The target is phosphoribosylpyrophosphate synthetase from Bacteroidota, possibly a single domain of it.

Target sequence: MTKRSYTSLSEAVNDLVKEGYKENFRSEIDFIKALHSGHTYKPEDLVITEIFRFEGMTNPADSTELFVIETKDGVRGTMVVSFGAKHSQNEDLIRRIEVNRNSF

Starting nanobody, numbered sequentially along the chain: QVQLVESGGGLVQAGGSLKVSCAASGRTSGLVVMAWFRQAPGKEREFVSGIVGKFITRYADSVKGRFTISRDNTKNTVSLQMDSLKPEDTAVYYCAAADNLTGNVLSEEAYDYWGQGTQVTVSS

Predicted complex (target, then binder):
């Protein structure tokens, strides 16, 4: 119902962890890795349910997006994506992840 | 606080192509998602295509393969290239945007800002 809003990345991550989004995901070349469990996922096994954007005060190029993610096997976590780095392979992989608000 | 203005609508023959564009103005830094919806006469407004963040794109099944969404984040402009147009694509096309994605990208409720729409008419 009420849309959540955050002023900083650390505030968002802390709140999401309290809500059960405890995993930390990282996009690799060919898969998404859950850093805490060590499990790997295909993009088809994930859904992005929310995205928050955090900008630098003076330069939008310093922006960061926080992806809120659920997996088909019930794991909940987040993935931080920073702009300004070359990541064309990561873009192709991330493009395949479903984007929906629906929780599983 | 954010205004969206669509342009590029018009009349086109079936099989033809058309590009619609949406310019965002006002406080526009940080728009996470921009999307196109359309409403045909007598129908509910429906999702057409969206771009989330810098490069994540989504398309309604009815337009996939024919429509291409693109975004210029420097200008906060989103465009929809519509190829192989059919009479069924006739509608008012609305631009929509949100600061963050906190809902279903396919649902109107996910979007905070809406344009006035631009008419696209595809004649047979």
């Amino acid at each position: 119902m009420t849309k959540r809003s955050y002023t900083s990345l650390s505030e968002a991550v802390n709140d999401l962890v309290k809500e059960g989004y405890k995993e930390n995901f990282r996009s690799e070349i060919d898969f998404i890795k859950a850093l805490h469990s060590g499990h790997t996922y295909k993009p088809e096994d994930l859904v992005i349910t929310e995205i928050f954007r955090f900008e630098g005060m003076t330069n939008p190029a310093d922006s960061t997006e926080l992806f809120v993610i659920e997996t088909k096997d019930g794991v909940r976590g987040t993935m931080v994506v920073s702009f300004g780095a070359k990541h064309s392979q990561n873009e192709d992989l991330i493009r395949r992840i479903e984007v929906n608000r629906n929780s599983f | 606080q954010v205004q969206l203005v669509e342009s590029g609508g018009g009349l086109v023959q079936a099989g033809g192509s058309l590009k619609v564009s949406c310019a965002a103005s006002g406080r526009t830094s940080g728009l996470v998602v921009m999307a196109w919806f359309r409403q045909a006469p007598g129908k509910e407004r429906e999702f057409v295509s969206g771009i989330v963040g810098k490069f994540i794109t989504r398309y309604a099944d009815s337009v996939k393969g024919r429509f291409t969404i693109s975004r210029d984040n420097t200008k906060n402009t989103v465009s929809l290239q519509m190829d192989s147009l059919k009479p069924e694509d006739t509608a008012v096309y609305y631009c929509a945007a949100a600061d963050n994605l906190t809902g279903n990208v396919l649902s109107e409720e996910a979007y905070d800002y809406w344009g006035q729409g631009t008419q696209v008419t595809v004649s047979s």

All structures and binding effects here are computed predictions, with no experimental measurements behind them.

## Mutant 1: L101D and D112L

These CDR3 edits trade the nanobody's Leu101 for an acid and its Asp112 for a leucine. The starting design, our first baseline, has no reliable placement on the target, so neither residue has known partners. Predicted binding is weaker. The mutant cannot be placed either, which leaves the drop unexplained.

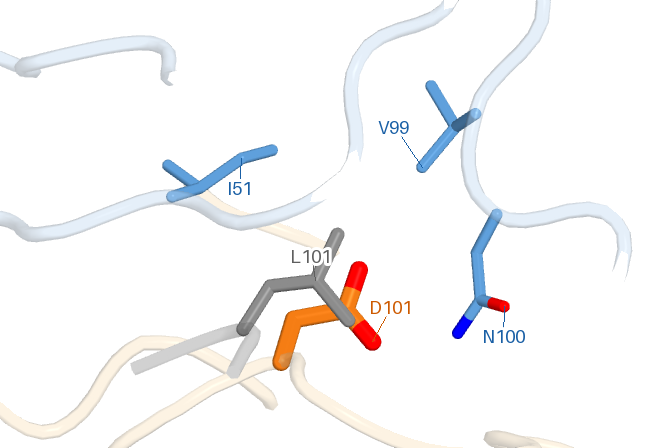
L101D near target Ile51, Val99 and Asn100, with the old side chain gray, the new one orange and target residues blue. Dashes in these pictures mark polar contacts in a single prediction; only those that persist from model to model count as bonds in the text.

## Mutant 2: R58A and G103Q

The binder loses the long, charged Arg58 in CDR2 and gains a side chain at Gly103 in CDR3, neither with assignable contacts. Predicted binding stays about the same. With the docking still uncertain, this says little about either position, and the edits are dropped.

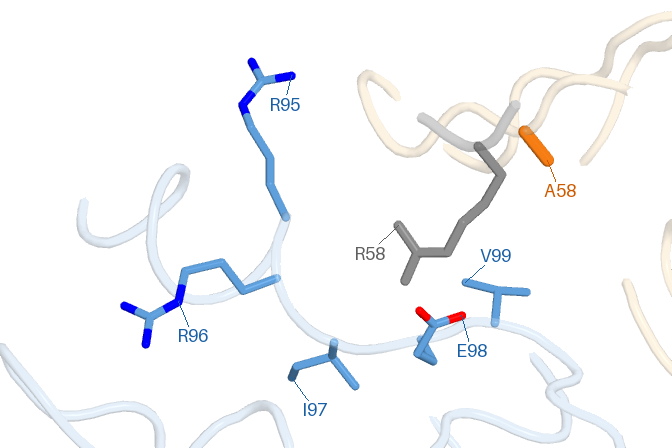
R58A beside the target stretch from Arg95 to Val99.

## Mutant 3: V32T and N100S

Both edits put a small hydroxyl side chain on the binder, at Val32 in CDR1 and Asn100 in CDR3, whose partners are unknown. The result is weaker predicted binding. No dependable complex emerges to show why.

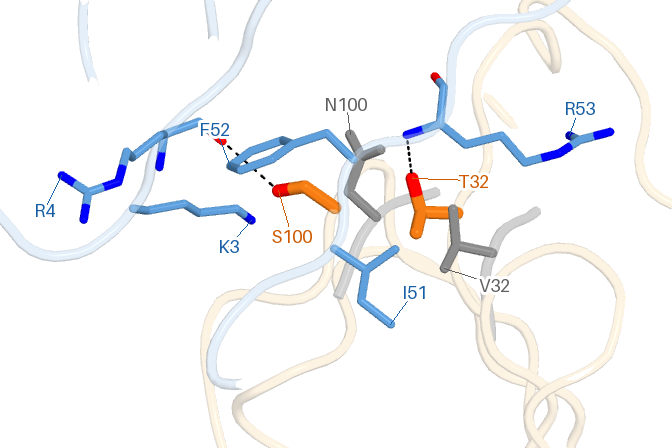
N100S and V32T with target Ile51, Phe52 and Arg53.

## Mutant 4: I56N and L101P

The binder's Ile56 in CDR2 becomes polar, and Leu101 becomes a backbone-constraining proline. Neither has defined contacts in the baseline. Predicted binding weakens. Losing hydrophobic surface could matter, but the orientation remains unresolved and the edits cannot be separated.

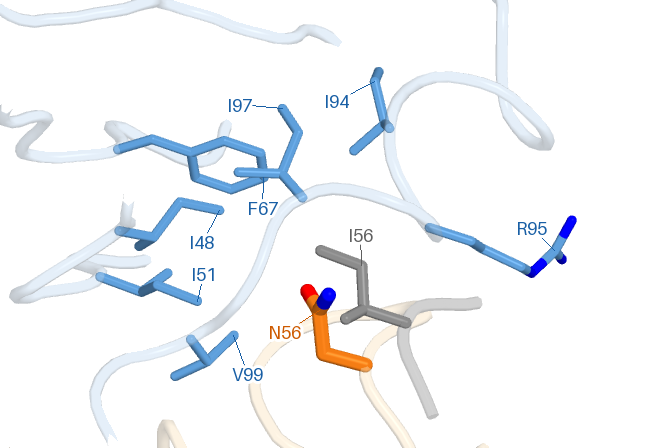
I56N with target Phe67, Ile94 and Val99.

## Mutant 5: V32Y and L101V

Here the binder's Val32 grows into an aromatic and Leu101 shrinks to valine, again with no established contacts to lose. Binding is predicted to be weaker, and there is no trustworthy structure to explain it. The starting design remains the baseline.

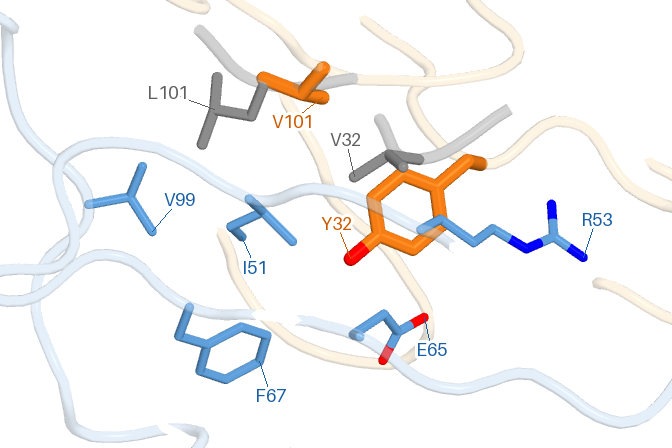
V32Y and L101V with target Ile51, Arg53 and Val99.

## Mutant 6: S29N and G53A

The binder's Ser29 in CDR1 becomes an amide, and Gly53 in CDR2 gains a methyl group, both in loops not yet located on the target. Predicted binding is stronger, and this mutant becomes the baseline.

A defined complex now appears. Asn29 rests against target Glu55 and makes a backbone hydrogen bond to target Arg53, while Ala53 meets target Phe67. The methyl may add hydrophobic contact or stiffen CDR2, though either edit could be responsible.

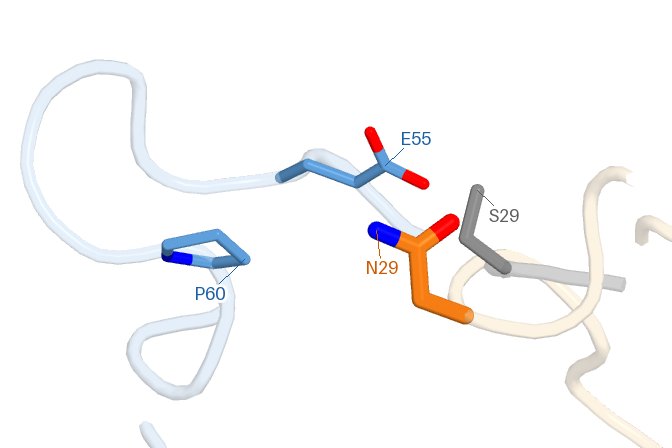
S29N beside target Glu55 and Pro60.

## Mutant 7: G30R and F55M

The binder's Gly30 in CDR1 makes a backbone hydrogen bond to target Glu55. Its Phe55 in CDR2 lies against target Phe83, Glu91, Ile94 and Arg95, with a backbone bond to the last. Replacing them with arginine and methionine weakens predicted binding.

Met55 keeps the same partners, but Arg30 bonds to the backbone of target Tyr6 instead of Glu55. Binder Arg58 loses its bond to the target's Arg95 backbone, although Ile56 gains target Val99. The lost bonds may be the cost, or flexible methionine may fill the site less well than a ring.

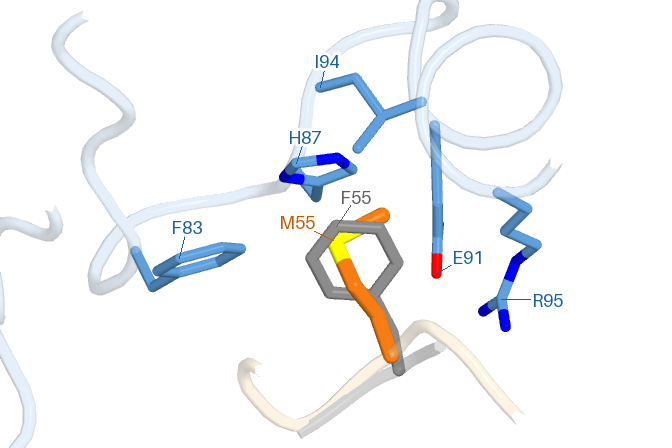
F55M among target Phe83, Glu91, Ile94 and Arg95.

## Mutant 8: V52I, V105Y and Y111L

In CDR2, the binder's Val52 only grazes target Ile51. In CDR3, Val105 has a backbone hydrogen bond to target Asn100, and Tyr111 brushes target Lys3. With all three edited, predicted binding is stronger, so they enter the baseline.

Ile52 and Tyr105 both reach target Val99, Leu111 makes no lasting contact, and binder Phe55 picks up target Phe67. Better burial of hydrophobic Val99 is a plausible reason, though no edit is isolated.

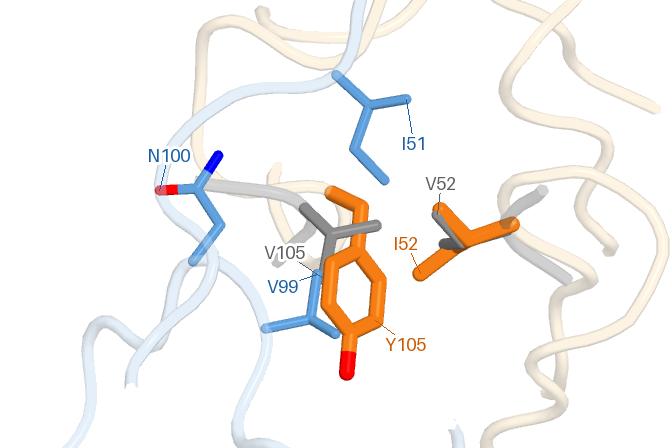
V105Y and V52I with target Ile51, Val99 and Asn100.

## Mutant 9: A53G and A110L

The binder's Ala53, which contacts target Phe67, reverts to glycine, while Ala110 in CDR3, which has no regular partner, becomes leucine. Predicted binding is much weaker.

Gly53 only skims target Arg53 and Glu65, and Leu110 finds nothing to hold. In CDR1, Asn29 and Gly30 lose target Glu55, and Val32 loses target Arg53. New contacts appear elsewhere, including a backbone bond from binder Lys54 to target Glu65, but apparently do not make up for the loosened CDR1.

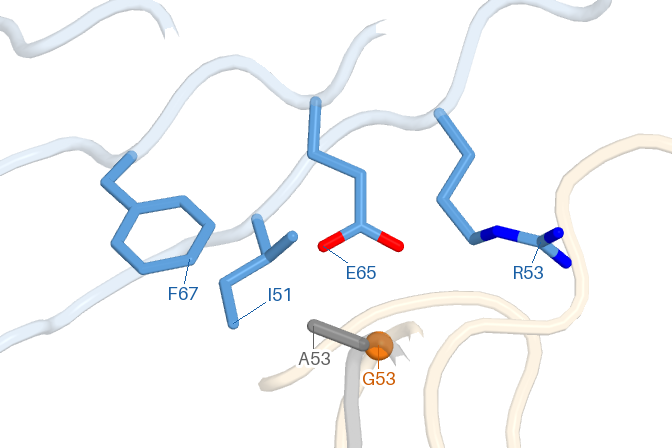
A53G with target Arg53, Glu65 and Phe67.

## Mutant 10: A53G and K54F

The binder's Ala53 again gives up the methyl that meets target Phe67. This time the accompanying edit is at CDR2 Lys54, which presses against target Arg53, one positive charge beside another. Predicted binding comes out stronger, and both edits are carried forward.

Phe54 settles among target Arg53, Ser63, Thr64, Glu65, Val81, Ser82 and Phe83, with a backbone hydrogen bond to Glu65. Gly53 makes only glancing contact. Binder Phe55 trades target Phe67 for Val81, and Leu101 gains target Glu50 and Val99 as Ile52 leaves Val99. Since A53G also appears in the much weaker mutant 9, K54F is the likelier source of the gain: it removes a repulsion and covers a broad surface.

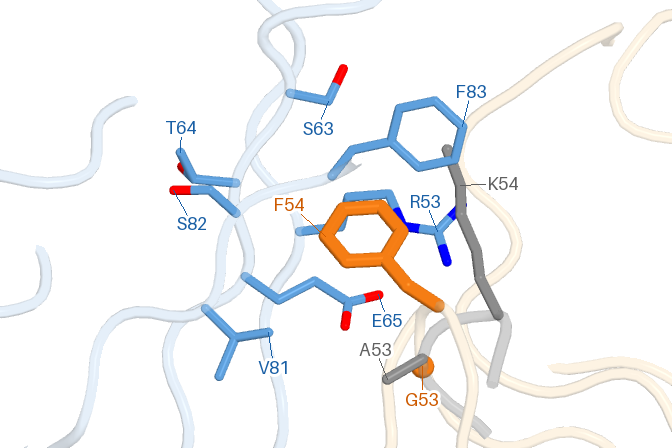
K54F and A53G with target Arg53, Glu65, Val81 and Phe83.

## Mutant 11: N29S and N100A

The binder's Asn29 touches target Glu55, and its Asn100 touches target Phe52. Shortening both leaves predicted binding essentially unchanged. Ser29 and Ala100 keep those partners, suggesting that neither contact needs an amide. The baseline stays.

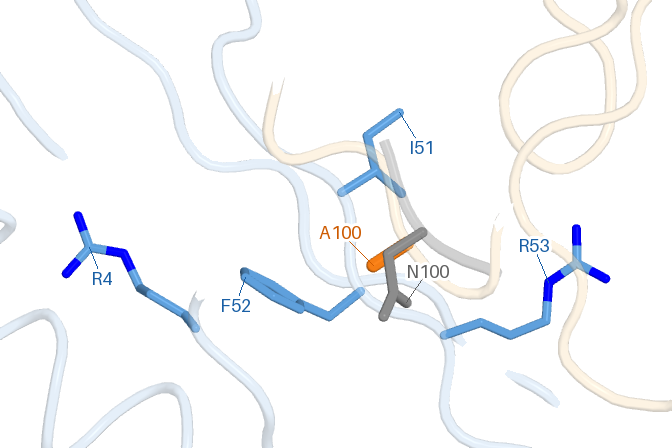
N100A with target Ile51, Phe52 and Arg53.

## Mutant 12: I52V, I56A and G103Y

The binder's Ile52 is in faint contact with target Ile51, Ile56 nestles against target Phe67, Ile94 and Val99, and Gly103 makes a backbone hydrogen bond to target Asn100. Together, these edits make predicted binding far weaker.

Val52 remains marginal, and Ala56 keeps only Val99. Tyr103 loses the bond and lies against target Met1 and Arg101. Binder Arg58 also shifts its hydrogen bonding from the target backbone at Arg95 and Ile97 to Val99. Underfilling the hydrophobic site at position 56 is a likely cost, possibly compounded by the bulk at 103.

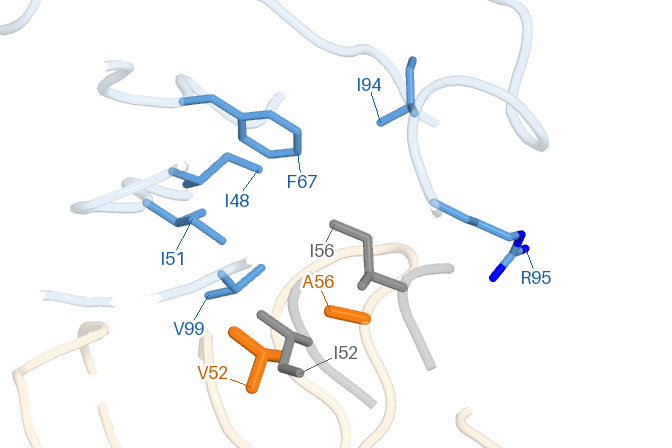
I56A and I52V with target Ile51, Phe67, Ile94 and Val99.

## Mutant 13: G53D, F55E and Y105F

Acids replace the binder's Gly53, lightly touching target Arg53 and Glu65, and Phe55, seated against target Val81, Glu91, Ile94 and Arg95. Tyr105, on target Val99, loses its hydroxyl. Much weaker predicted binding follows.

The nanobody shifts on the target. Asp53 forms a salt bridge with target Arg53 but also sits near the like-charged Glu65. Glu55 retains just a trace of contact with target Arg95, Phe105 moves to target Phe104, and binder Phe54 loses target Arg53 and Ser63. One salt bridge probably cannot repay the lost aromatic packing.

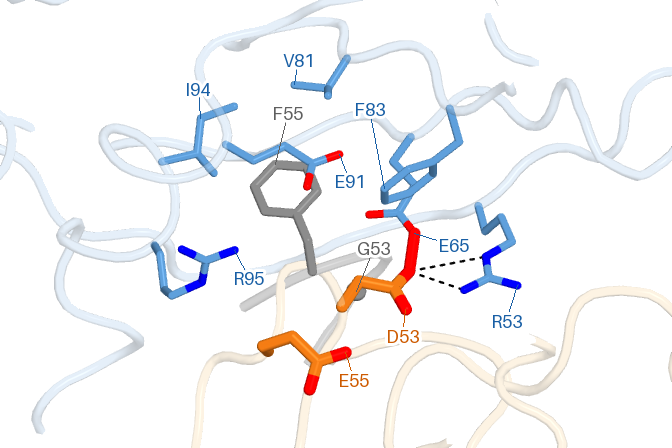
F55E and G53D with target Arg53, Glu65, Ile94 and Arg95.

## Mutant 14: F54H and Y105D

Two binder aromatics become more polar: Phe54, which spans target Arg53, Ser63 to Glu65 and Val81 to Phe83, and Tyr105, which covers target Val99. Predicted binding is far weaker than the baseline's.

His54 keeps only target Phe83 and the backbone bond to Glu65, while Asp105 has no persistent partner. Binder Asn29 and Gly30 also let go of target Glu55. Both edited sites seem to prefer hydrophobic bulk, though their shares of the loss are unknown.

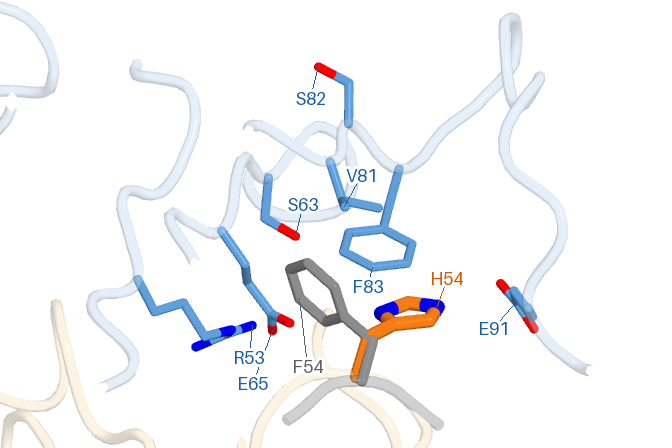
F54H with target Arg53, Glu65, Val81 and Phe83.

## Mutant 15: L101I, T102D and G103D

In CDR3, Leu101 contacts target Glu50, Ile51, Val99 and Asn100, and its backbone hydrogen-bonds to that of Ile51. Binder Thr102 leans on target Phe52, and Gly103 bonds to target Asn100. Rewriting this stretch leaves predicted binding much weaker.

Ile101 keeps most of the packing but loses the backbone pairing and target Asn100. Both aspartates merely graze target Arg101, and binder Asn100 leaves target Phe52. Branching near the backbone at 101, or adjacent negative charges near target Glu50, may pull the loop off the strand.

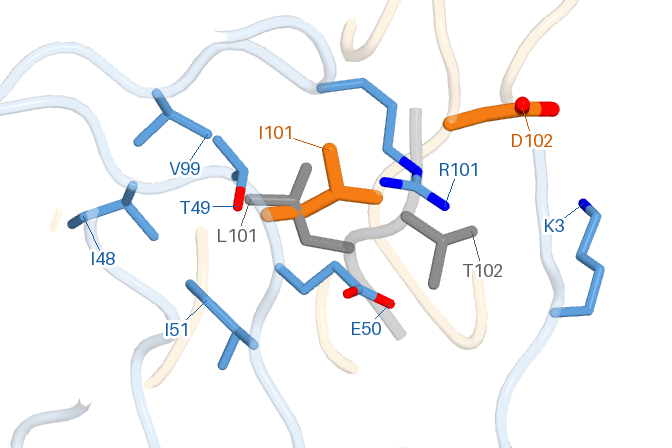
L101I and T102D with target Glu50, Ile51, Val99 and Arg101.

## Mutant 16: V32A and D99E

The binder's Val32, against target Ile51 and Arg53, is trimmed, and Asp99 in CDR3, with no consistent contact, is lengthened. There is little change in predicted binding, and the baseline is kept.

Ala32 and Glu99 touch the target only lightly. Binder Asn100 gains a hydrogen bond to the target's Arg53 backbone, while Leu101 loses target Val99. These changes may offset one another, or Val32 may contribute little.

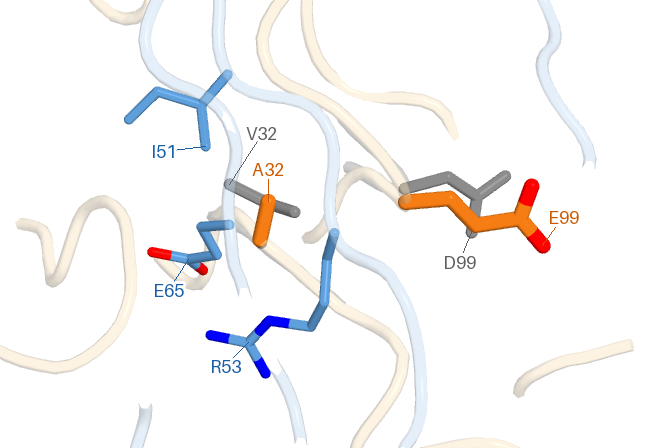
V32A and D99E with target Ile51, Arg53 and Glu65.

## Mutant 17: F54R and R58A

Arginine replaces the binder's Phe54 in its broad site between target Arg53 and Phe83. Alanine replaces Arg58, which hydrogen-bonds to the target backbone at Arg95 and Ile97. Binding is predicted to be much weaker.

Arg54 holds on to target Phe83 and the Glu65 backbone bond, but brings positive charge back beside target Arg53. Ala58 loses contact. Repulsion, reduced packing and missing bonds could all contribute. R58A looks harmless in mutant 2, but that design has no defined interface to disrupt.

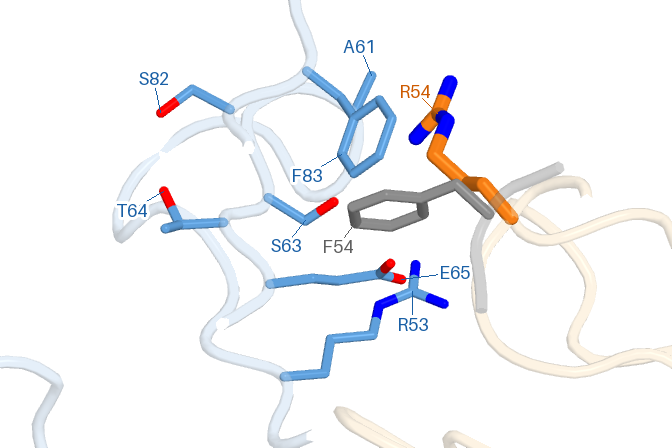
F54R with target Arg53, Glu65 and Phe83.

## Mutant 18: I56V and Y105K

The binder's Ile56, against target Phe67, Ile94 and Val99, loses one carbon, and Tyr105, also on Val99, becomes a charged lysine. Predicted binding turns far weaker. The complex can no longer be modelled reliably, so the new contacts are unknown. Both edits plausibly strip hydrophobic cover from around Val99.

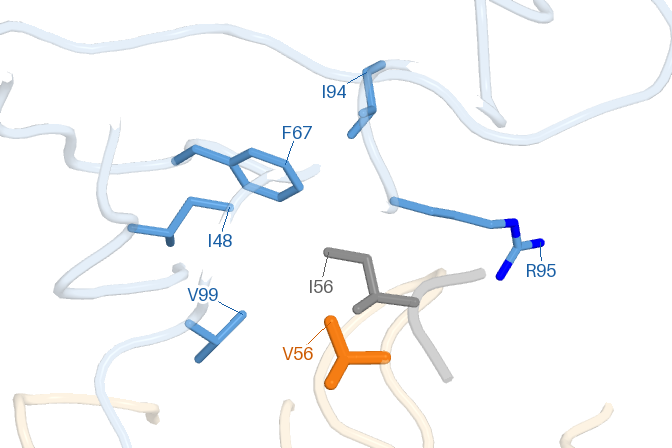
I56V with target Phe67, Ile94 and Val99.

## Mutant 19: N29S and L106V

The binder's Asn29, beside target Glu55, returns to serine, and Leu106 in CDR3, with no stable partner, becomes valine. Predicted binding is about level with the baseline's. Ser29 still meets Glu55, as in mutant 11, and Val106 stays out of contact, so both positions seem to tolerate these smaller residues.

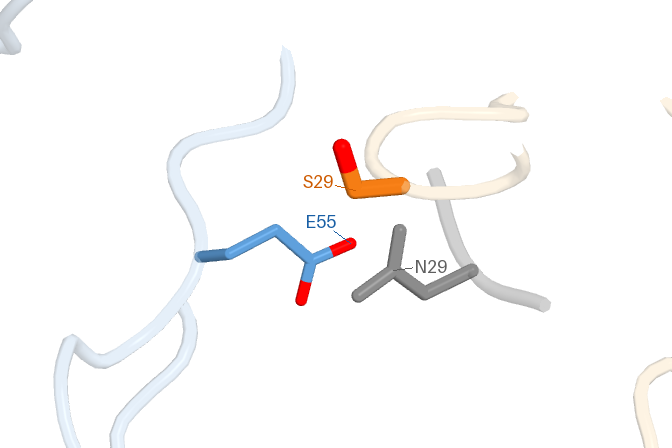
N29S beside target Glu55.

## The final design and what the target favors

Mutant 10 is the best design overall. It carries S29N, V52I, K54F, V105Y and Y111L, with position 53 back at glycine. Its predicted binding is much stronger than the starting design's, and its modelled interface is moderately confident.

Final sequence: QVQLVESGGGLVQAGGSLKVSCAASGRTNGLVVMAWFRQAPGKEREFVSGIIGFFITRYADSVKGRFTISRDNTKNTVSLQMDSLKPEDTAVYYCAAADNLTGNYLSEEALDYWGQGTQVTVSS

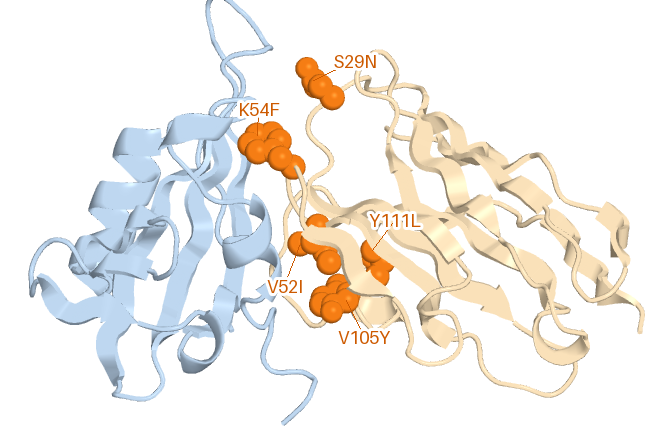
The whole final complex, with the target pale blue, the binder pale orange and side chains that differ from the start as orange spheres.

The predictions favor a hydrophobic CDR2 core. Phenylalanine suits binder position 54, between target Arg53, Glu65, Val81 and Phe83, and position 55, against target Val81, Ile94 and Arg95. Isoleucine at 56 fills the space by target Phe67, Ile94 and Val99. Beside them, binder Arg58 supplies hydrogen bonds to the target backbone.

In CDR3, the favored arrangement has Leu101 paired with the backbone of target Ile51, Thr102 on target Phe52, glycine at 103 and Tyr105 over target Val99. CDR1 adds a backbone bond from Gly30 to target Glu55. Binder positions 29, 32, 100 and 106 appear to accept smaller side chains.

Because the edits come in groups, individual preferences remain inferences. Still, the predictions argue against positive or polar side chains at 54, shrinking 56, acids at 55, 102 or 103, and either charge at 105.